# Design review: a nanobody against a hemolysin-related CBS-domain protein

The starting design is a 124-residue nanobody modelled against a hemolysin-related protein containing CBS domains, from Pseudomonadota.

Target sequence, possibly a single domain: MNTGDIQGLVTVEDILEEIVGDFTTSMSPTLAEEVTPLNDGTVIIDGSANVREINKAFNWHLPEDEARTVNGIILEALEEIPVPGTRVRIEQYDIDILDVQDNMIKQVKVMPVKSLRESVAE

Starting nanobody: QVQLQESGGGLVQAGGSLRLSCTTSGRTFGLQAVSWFRQAPGEEREFVGAIIVRSGRTYYADSVKGRFTISRDNAKNTFYLQMNSLKTEDTAVYYCAADEYIPPGPRAGEYEYWGQGTQVTVSS

The two are predicted to dock like this:
Amino acid sequence: MNTGDIQGLVTVEDILEEIVGDFTTSMSPTLAEEVTPLNDGTVIIDGSANVREINKAFNWHLPEDEARTVNGIILEALEEIPVPGTRVRIEQYDIDILDVQDNMIKQVKVMPVKSLRESVAE
Amino acid sequence: QVQLQESGGGLVQAGGSLRLSCTTSGRTFGLQAVSWFRQAPGEEREFVGAIIVRSGRTYYADSVKGRFTISRDNAKNTFYLQMNSLKTEDTAVYYCAADEYIPPGPRAGEYEYWGQGTQVTVSS
């Protein structure tokens, strides 16, 4: 296998972001179509949304290990295909599964939560 | 609001069996995970096992795997911990815990709702 095809290339967009500063704080047009922030601090997010872009846009810390999409990190955490109505916590994020089609999570609702459980064990 | 109540604890000889029950009440339809923890005197609360309510998938600590089984009575919102081949090391207060979100790991701090605990004593 030629690993040169999978090495990370510096793109023109990456260079422009470094030069012009806060370009990376702007939500890409694709991500803007994939997220719907709500008034209560939750965000509705397509399962195809890129986790790294979400973390940058919202200053969140969803896992960026192997899976690259919201669907992927949830499937890694559950190790099974969920049904709508499943609720899962990943890191400090409460995630409600809203829609699943063709064995893929299509839409979720994400709420960042404070670490309220740190004091519950007392 | 969800209330949990354990029952079925008691004294049992090593090698014996015991079944604990965790009865859930209140707004229980939203529960996503139910787990059992135990605590021996002077020790921290230890994960025993969990069941994912919607799928029925179960998880167990290595120390009890193959000996303990978690199950659910679908009609009554009661969860069971069947404990077989009991050892003196299993002596502890056993707690059931539940949450409206499937937790990322087997830590007590991940669960919002707790029962009062039931004592299990395994004599040699």
């Amino acid at each position: 296998m030629n690993t040169g095809d999978i090495q990370g290339l510096v793109t023109v967009e990456d260079i422009l972001e470094e030069i012009v500063g806060d370009f990376t704080t702007s939500m890409s047009p694709t991500l803007a179509e994939e997220v719907t922030p709500l008034n209560d601090g939750t965000v509705i997010i397509d399962g195809s949304a890129n986790v790294r872009e979400i973390n940058k846009a919202f200053n969140w810390h969803l896992p960026e290990d192997e899976a690259r999409t919201v669907n992927g990190i949830i499937l890694e955490a559950l190790e099974e295909i969920p049904v709508p109505g499943t609720r899962v916590r990943i890191e400090q994020y409460d995630i409600d599964i809203l829609d699943v089609q063709d064995n893929m999570i299509k839409q979720v609702k994400v709420m960042p939560v404070k670490s309220l459980r740190e004091s519950v064990a007392e | 609001q969800v209330q949990l109540q354990e029952s079925g604890g008691g004294l049992v000889q090593a090698g014996g069996s015991l079944r604990l029950s965790c009865t859930t009440s209140g707004r229980t339809f939203g529960l996503q995970a139910v787990s059992w923890f135990r605590q021996a005197p002077g020790e921290e609360r230890e994960f025993v096992g969990a069941i994912i309510v919607r799928s029925g998938r179960t998880y167990y600590a290595d120390s009890v795997k193959g000996r303990f089984t978690i199950s659910r009575d679908n009609a009554k919102n009661t969860f069971y911990l069947q404990m077989n081949s009991l050892k003196t090391e299993d002596t502890a207060v056993y707690y059931c815990a539940a949450d409206e979100y499937i937790p990322p790991g087997p830590r007590a701090g991940e669960y919002e709702y707790w029962g009062q605990g039931t004592q299990v004593t395994v004599s040699s």

Numbering is sequential along each chain, with no antibody scheme. Every structure and binding outcome here is a computed prediction, not a measurement.

The binder's CDR3 lies along a target strand, where Ile102 pairs backbone to backbone with target Arg87 and Arg89, and Tyr101 reaches across to target Asp94 and Asp96. Binder Gln32 and Arg54 meet the strand around Gly85 and Thr86, while binder Ser55 and Arg57 face the target's acidic loop at Glu79 and Glu80. Each mutant is built from and compared with the working design, the best so far.

## Ile52→Asn and Pro104→Ile

Ile52 in CDR2 has no stable target contact, and Pro104 in CDR3 rests against target Arg89. If both mutations are introduced, binding is predicted to improve.

Asn52 hydrogen-bonds to target Glu80, and Ile104 settles against target Ala77, Val88 and Ile90. Either the polar pairing or the hydrophobic contact could explain the gain. Both mutations carry forward.

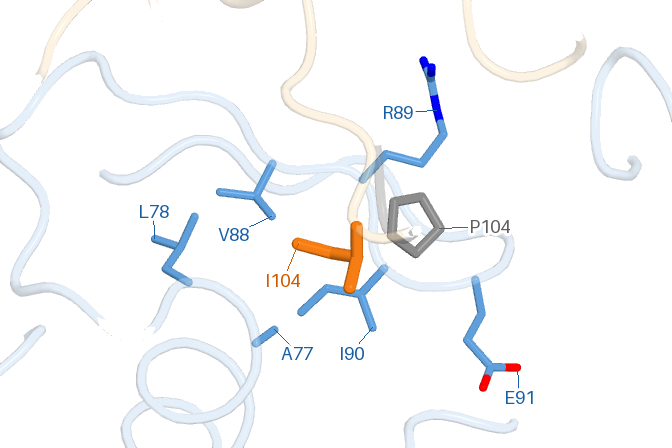
Pro104→Ile, with the old side chain gray, the new one orange, and target residues including Ala77, Val88, Arg89 and Ile90 blue. In every panel, a dashed line is a polar contact in that particular model; the text follows the consensus of the predictions, so the two can differ.

## Tyr101→Val, Ile102→Val and Arg107→Glu

Tyr101 covers target Arg87 through Arg89, Asp94 and Asp96, Ile102 makes the backbone pairing, and Arg107 has no lasting contact. According to the prediction, this CDR3 mutant binds far worse than the working design.

It cannot be placed reliably. The smaller valines may leave the strand poorly covered, though the mutations' effects cannot be separated.

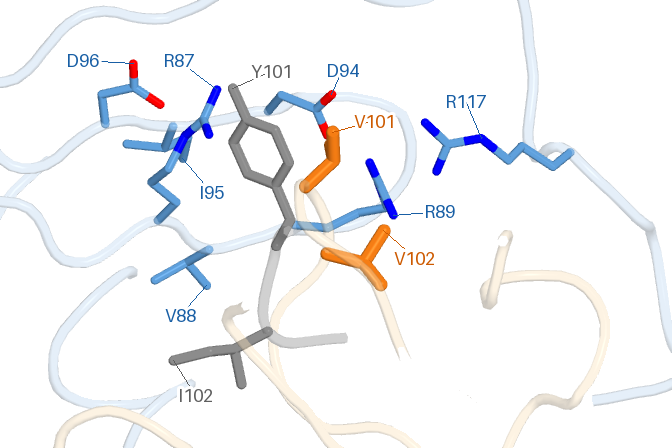
Tyr101→Val and Ile102→Val, overlaid on the earlier pose beside target Arg87, Val88 and Asp96.

## Ile102→Leu

Ile102 bonds through its backbone to target Arg87 and Arg89. Carrying leucine here, the binder forms a predicted interaction far weaker than the working design's.

No dependable pose emerges. Leucine offers the same backbone groups, so shape probably matters: isoleucine's branch near the backbone favors an extended strand.

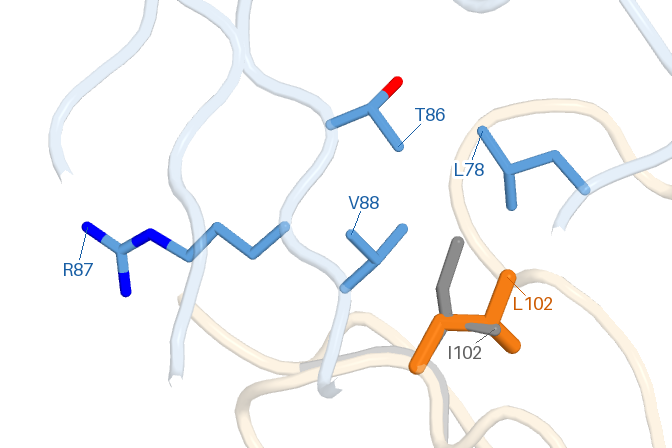
Ile102→Leu beside target Leu78, Thr86, Arg87 and Val88.

## Asp99→Ala, Tyr101→Asn and Glu110→Met

In CDR3, Asp99 forms a salt bridge and Glu110 a backbone hydrogen bond with target Arg89, which Tyr101 also touches. If these mutations are introduced, binding is expected to weaken sharply.

The binding mode becomes uncertain. Losing the ring, the acidic groups near the target's arginine, or both could be responsible.

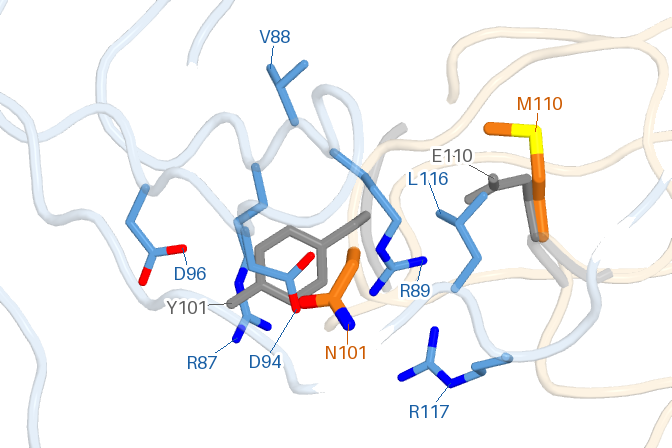
Tyr101→Asn and Glu110→Met, overlaid on the earlier pose near target Arg87, Arg89 and Asp96.

## Tyr101→Arg

Tyr101 lies across the target's strands, hydrogen-bonding to Arg87 and Asp96. According to the prediction, the arginine mutant binds far worse than the working design.

Its position is unresolved. Arginine might pair with the target's aspartates, but it removes the ring and probably puts positive charge too near target Arg87 and Arg89.

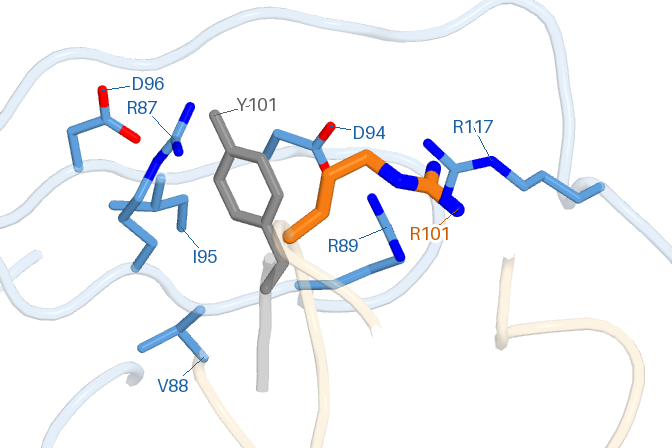
Tyr101→Arg, overlaid on the earlier pose among target Arg87, Arg89, Asp94 and Asp96.

## Asn52→Asp and Tyr101→Gly

Asn52 hydrogen-bonds to target Glu80, and Tyr101 spans the strands. Carrying both mutations, the binder forms a far weaker modelled interaction than the working design.

No trustworthy complex results. Aspartate may repel Glu80, while glycine removes the side chain and may loosen CDR3.

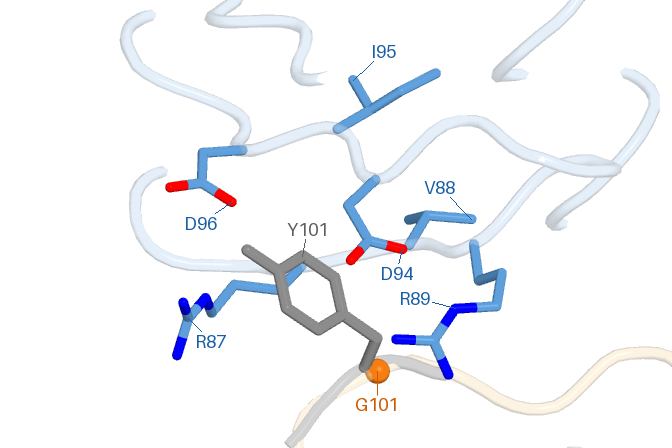
Tyr101→Gly, overlaid on the earlier pose beside target Arg87, Val88 and Asp96.

## Arg54→Tyr

Arg54 in CDR2 leans on target Gly85 and Thr86. If tyrosine replaces it, binding is predicted to weaken greatly.

The mutant has no reliable placement. A rigid ring may fit this spot less easily than arginine's flexible chain.

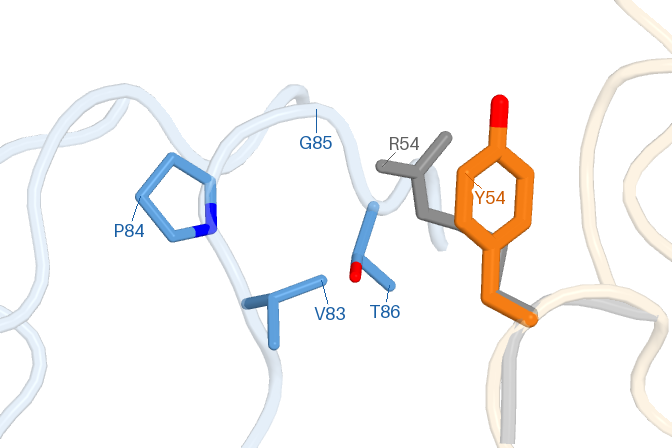
Arg54→Tyr, overlaid on the earlier pose along target Val83 through Thr86.

## Arg54→Gln and Tyr101→Asn

Arg54 touches target Gly85 and Thr86, and Tyr101 bonds to target Arg87 and Asp96. According to the prediction, this mutant binds far worse than the working design.

The pose is again uncertain. The smaller amides may fall short of those partners, but neither can be blamed alone.

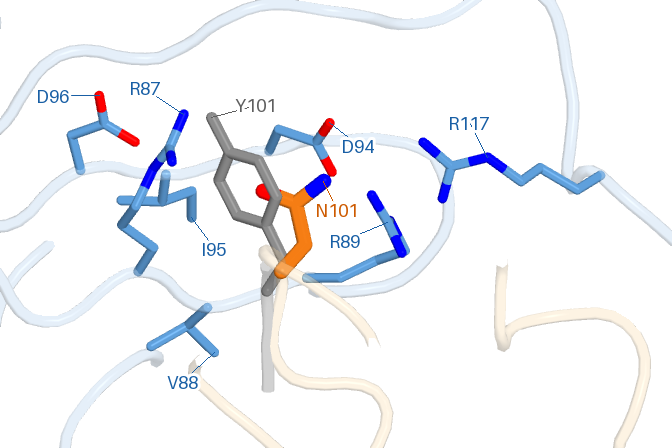
Tyr101→Asn, overlaid on the earlier pose near target Arg87, Asp94 and Asp96.

## Pro103→Ile

Pro103 in CDR3 only grazes target Arg89. Carrying isoleucine here, the binder forms a predicted interaction far stronger than the working design's.

Ile103 also just brushes Arg89, so its own contacts do not explain the gain. Elsewhere, binder Arg57 meets target Glu80, binder Tyr59 hydrogen-bonds to target Leu78's backbone, and binder Glu100 forms a salt bridge with target Arg87. Binder Asp99, Tyr101 and Glu110 lose contacts with Arg89. Removing proline's constraint may let the interface resettle. Ile103 carries forward.

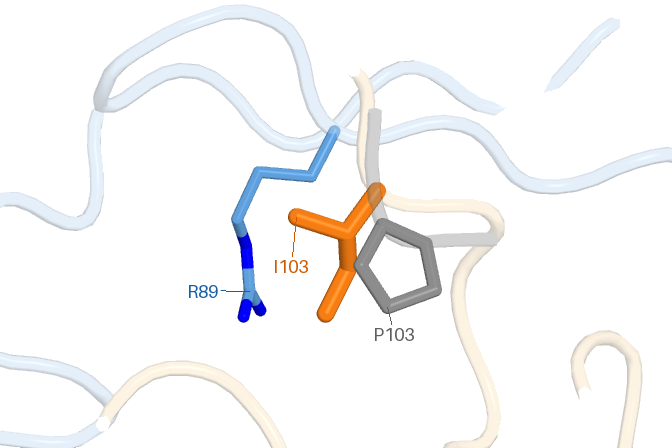
Pro103→Ile beside target Arg89.

## Gly30→Ser, Glu100→Asp and Arg107→Glu

Glu100 forms a salt bridge with target Arg87, while Gly30 in CDR1 and Arg107 in CDR3 make no persistent contact. If all three mutations are introduced, binding is expected to improve.

Asp100 scarcely reaches Arg87, and Ser30 and Glu107 find no regular partner, but binder Glu110 gains a salt bridge with target Arg89. A more negative CDR3 may suit this arginine-bearing strand. All three carry forward.

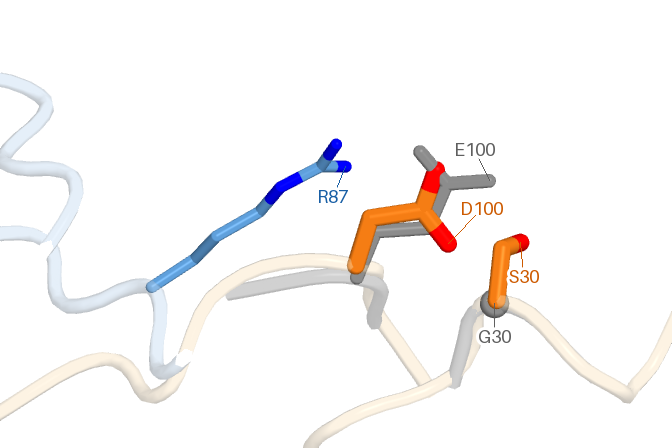
Glu100→Asp and Gly30→Ser, shown with target Arg87.

## Gln32→Asp, Ser55→Tyr and Ile104→Tyr

Gln32 in CDR1 hydrogen-bonds to the target backbone at Gly85 and Arg87, Ser55 bonds to target Glu80, and Ile104 now only skims target Ala77. According to the prediction, this mutant binds far worse than the working design.

No clear binding mode remains. Aspartate lacks glutamine's reach and donor group, and the tyrosines may crowd the interface.

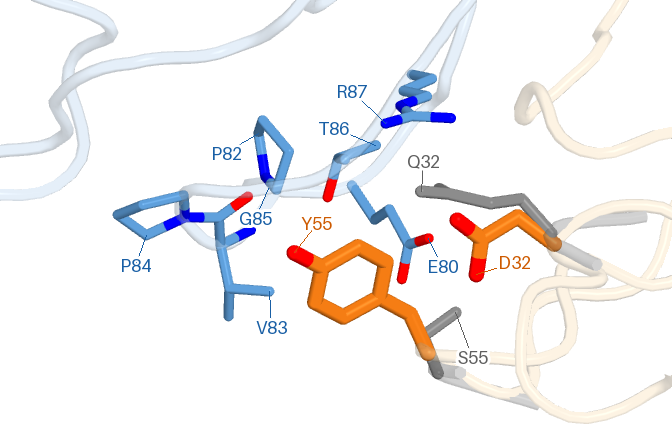
Ser55→Tyr and Gln32→Asp, overlaid on the earlier pose near target Glu80, Gly85 and Arg87.

## Asn52→Ile and Asp100→Glu

Asn52 hydrogen-bonds to target Glu80, and Asp100 lightly touches target Arg87. Carrying both reversions, the binder forms a far weaker computed interaction than the working design.

Glu100 regains its salt bridge, but Ile52 hardly contacts Glu80. Binder Arg54 trades its bond to target Gly85's backbone for contact with target Val83. The lost hydrogen bonds are a plausible cause.

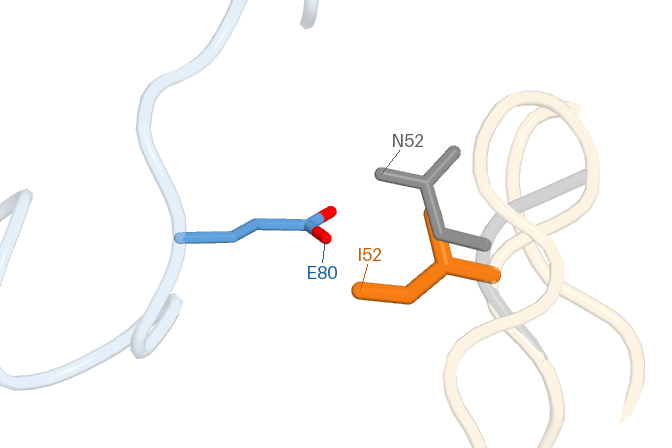
Asn52→Ile beside target Glu80.

## Asp100→Glu

Asp100 sits at the edge of contact with target Arg87. If glutamate alone is introduced, binding is predicted to stay about the same.

The longer side chain restores the salt bridge without evident benefit, so Asp100 stays. This points to Asn52→Ile as the source of the preceding loss.

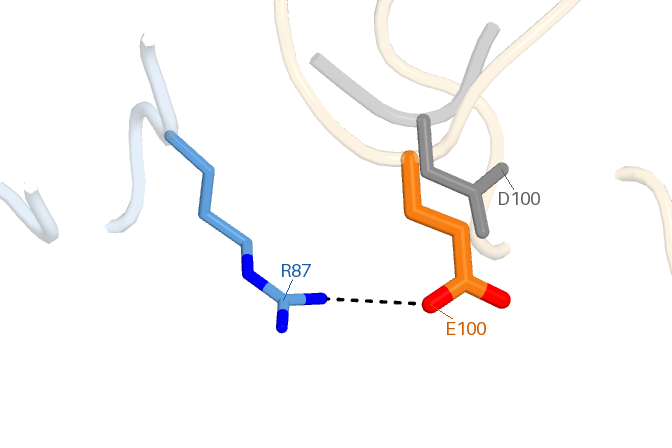
Asp100→Glu beside target Arg87.

## Tyr101→Asp, Ile102→Tyr and Ile104→Leu

Tyr101 bonds to target Asp96, Ile102 nestles against target Leu78 and Val88, and Ile104 grazes target Ala77. According to the prediction, this mutant binds far worse than the working design.

It cannot be positioned with confidence. Asp101 may be repelled by the target's aspartates, and Tyr102 may be too bulky.

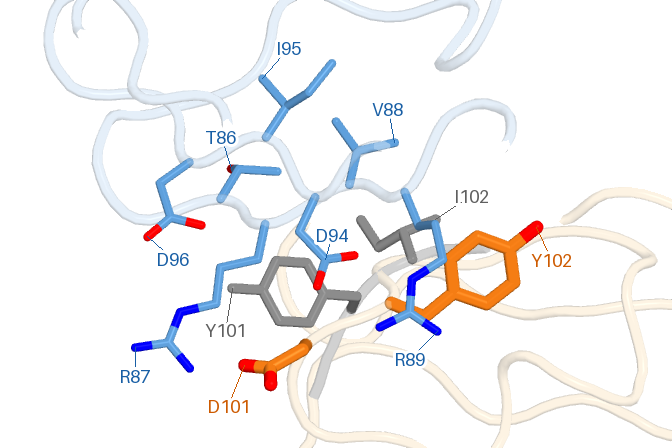
Ile102→Tyr and Tyr101→Asp, overlaid on the earlier pose near target Val88, Asp94 and Asp96.

## Asn52→Tyr

Asn52 supplies a hydrogen bond to target Glu80. Carrying tyrosine here, the binder forms a predicted interaction weaker than the working design's.

Tyr52 lies against target Leu78 and Glu80 without that bond. Binder Arg54 and Arg57 gain contacts, but binder Tyr59 loses its packing against Leu78, and binder Tyr101 its bond to target Asp96. The added bulk apparently fails to repay these losses.

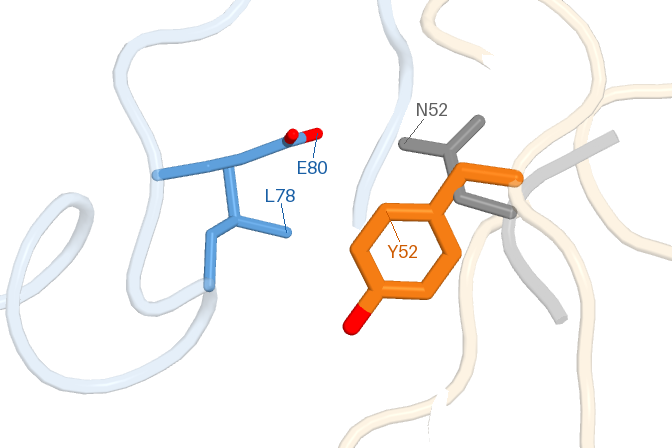
Asn52→Tyr beside target Leu78 and Glu80.

## Gln32→Arg, Tyr101→Phe and Ile104→Phe

Gln32 bonds to the target backbone, Tyr101 bonds to target Asp96, and Ile104 brushes target Ala77. If these mutations are introduced, binding is expected to weaken greatly.

No reliable pose is found. Charge repulsion from target Arg87, the missing tyrosine hydroxyl and bulk at binder position 104 are all possible causes.

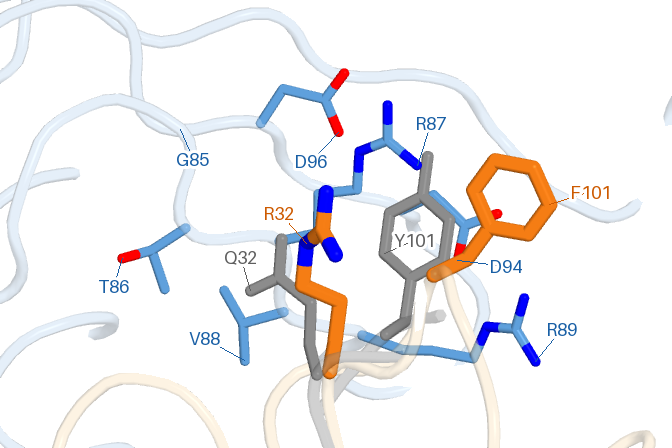
Tyr101→Phe and Gln32→Arg, overlaid on the earlier pose near target Gly85, Arg87 and Asp96.

## The resulting design

The best design carries Gly30→Ser, Ile52→Asn, Glu100→Asp, Pro103→Ile, Pro104→Ile and Arg107→Glu. It is predicted to bind far better than the start, with a confidently modelled interface.

Final nanobody: QVQLQESGGGLVQAGGSLRLSCTTSGRTFSLQAVSWFRQAPGEEREFVGAINVRSGRTYYADSVKGRFTISRDNAKNTFYLQMNSLKTEDTAVYYCAADDYIIIGPEAGEYEYWGQGTQVTVSS

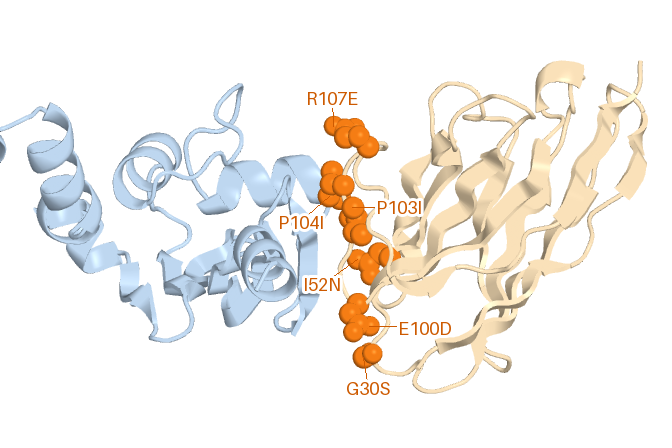
The whole final complex, with the target pale blue, the binder pale orange and side chains that differ from the start as orange spheres.

## What this target wants

The predictions favor a CDR3 that pairs with the target strand from Arg87 to Arg89. Binder Ile102 makes that pairing while covering target Leu78 and Val88, and even leucine substitutes poorly. Binder Tyr101 supplies a ring and a hydrogen bond to target Asp96. Every mutant lacking it fares far worse, though only arginine is tested alone. Isoleucine is strongly favored over proline at binder position 103, whereas Ser30, Ile104 and Glu107 have support only in combination.

At the target's acidic loop, the favored design offers small hydrogen-bond donors, Asn52 and Ser55, to Glu80, and a positive Arg57 to Glu79. Binder Gln32, Arg54 and Tyr59 hold the target's backbone, and binder Glu110 pairs with target Arg89.

The predictions argue against hydrophobic or bulky residues at binder position 52, tyrosine at 54, and replacing Tyr101 or Ile102. They favor preserving the backbone pairing and the hydrogen bonds to target Glu80 over adding a salt bridge to target Arg87.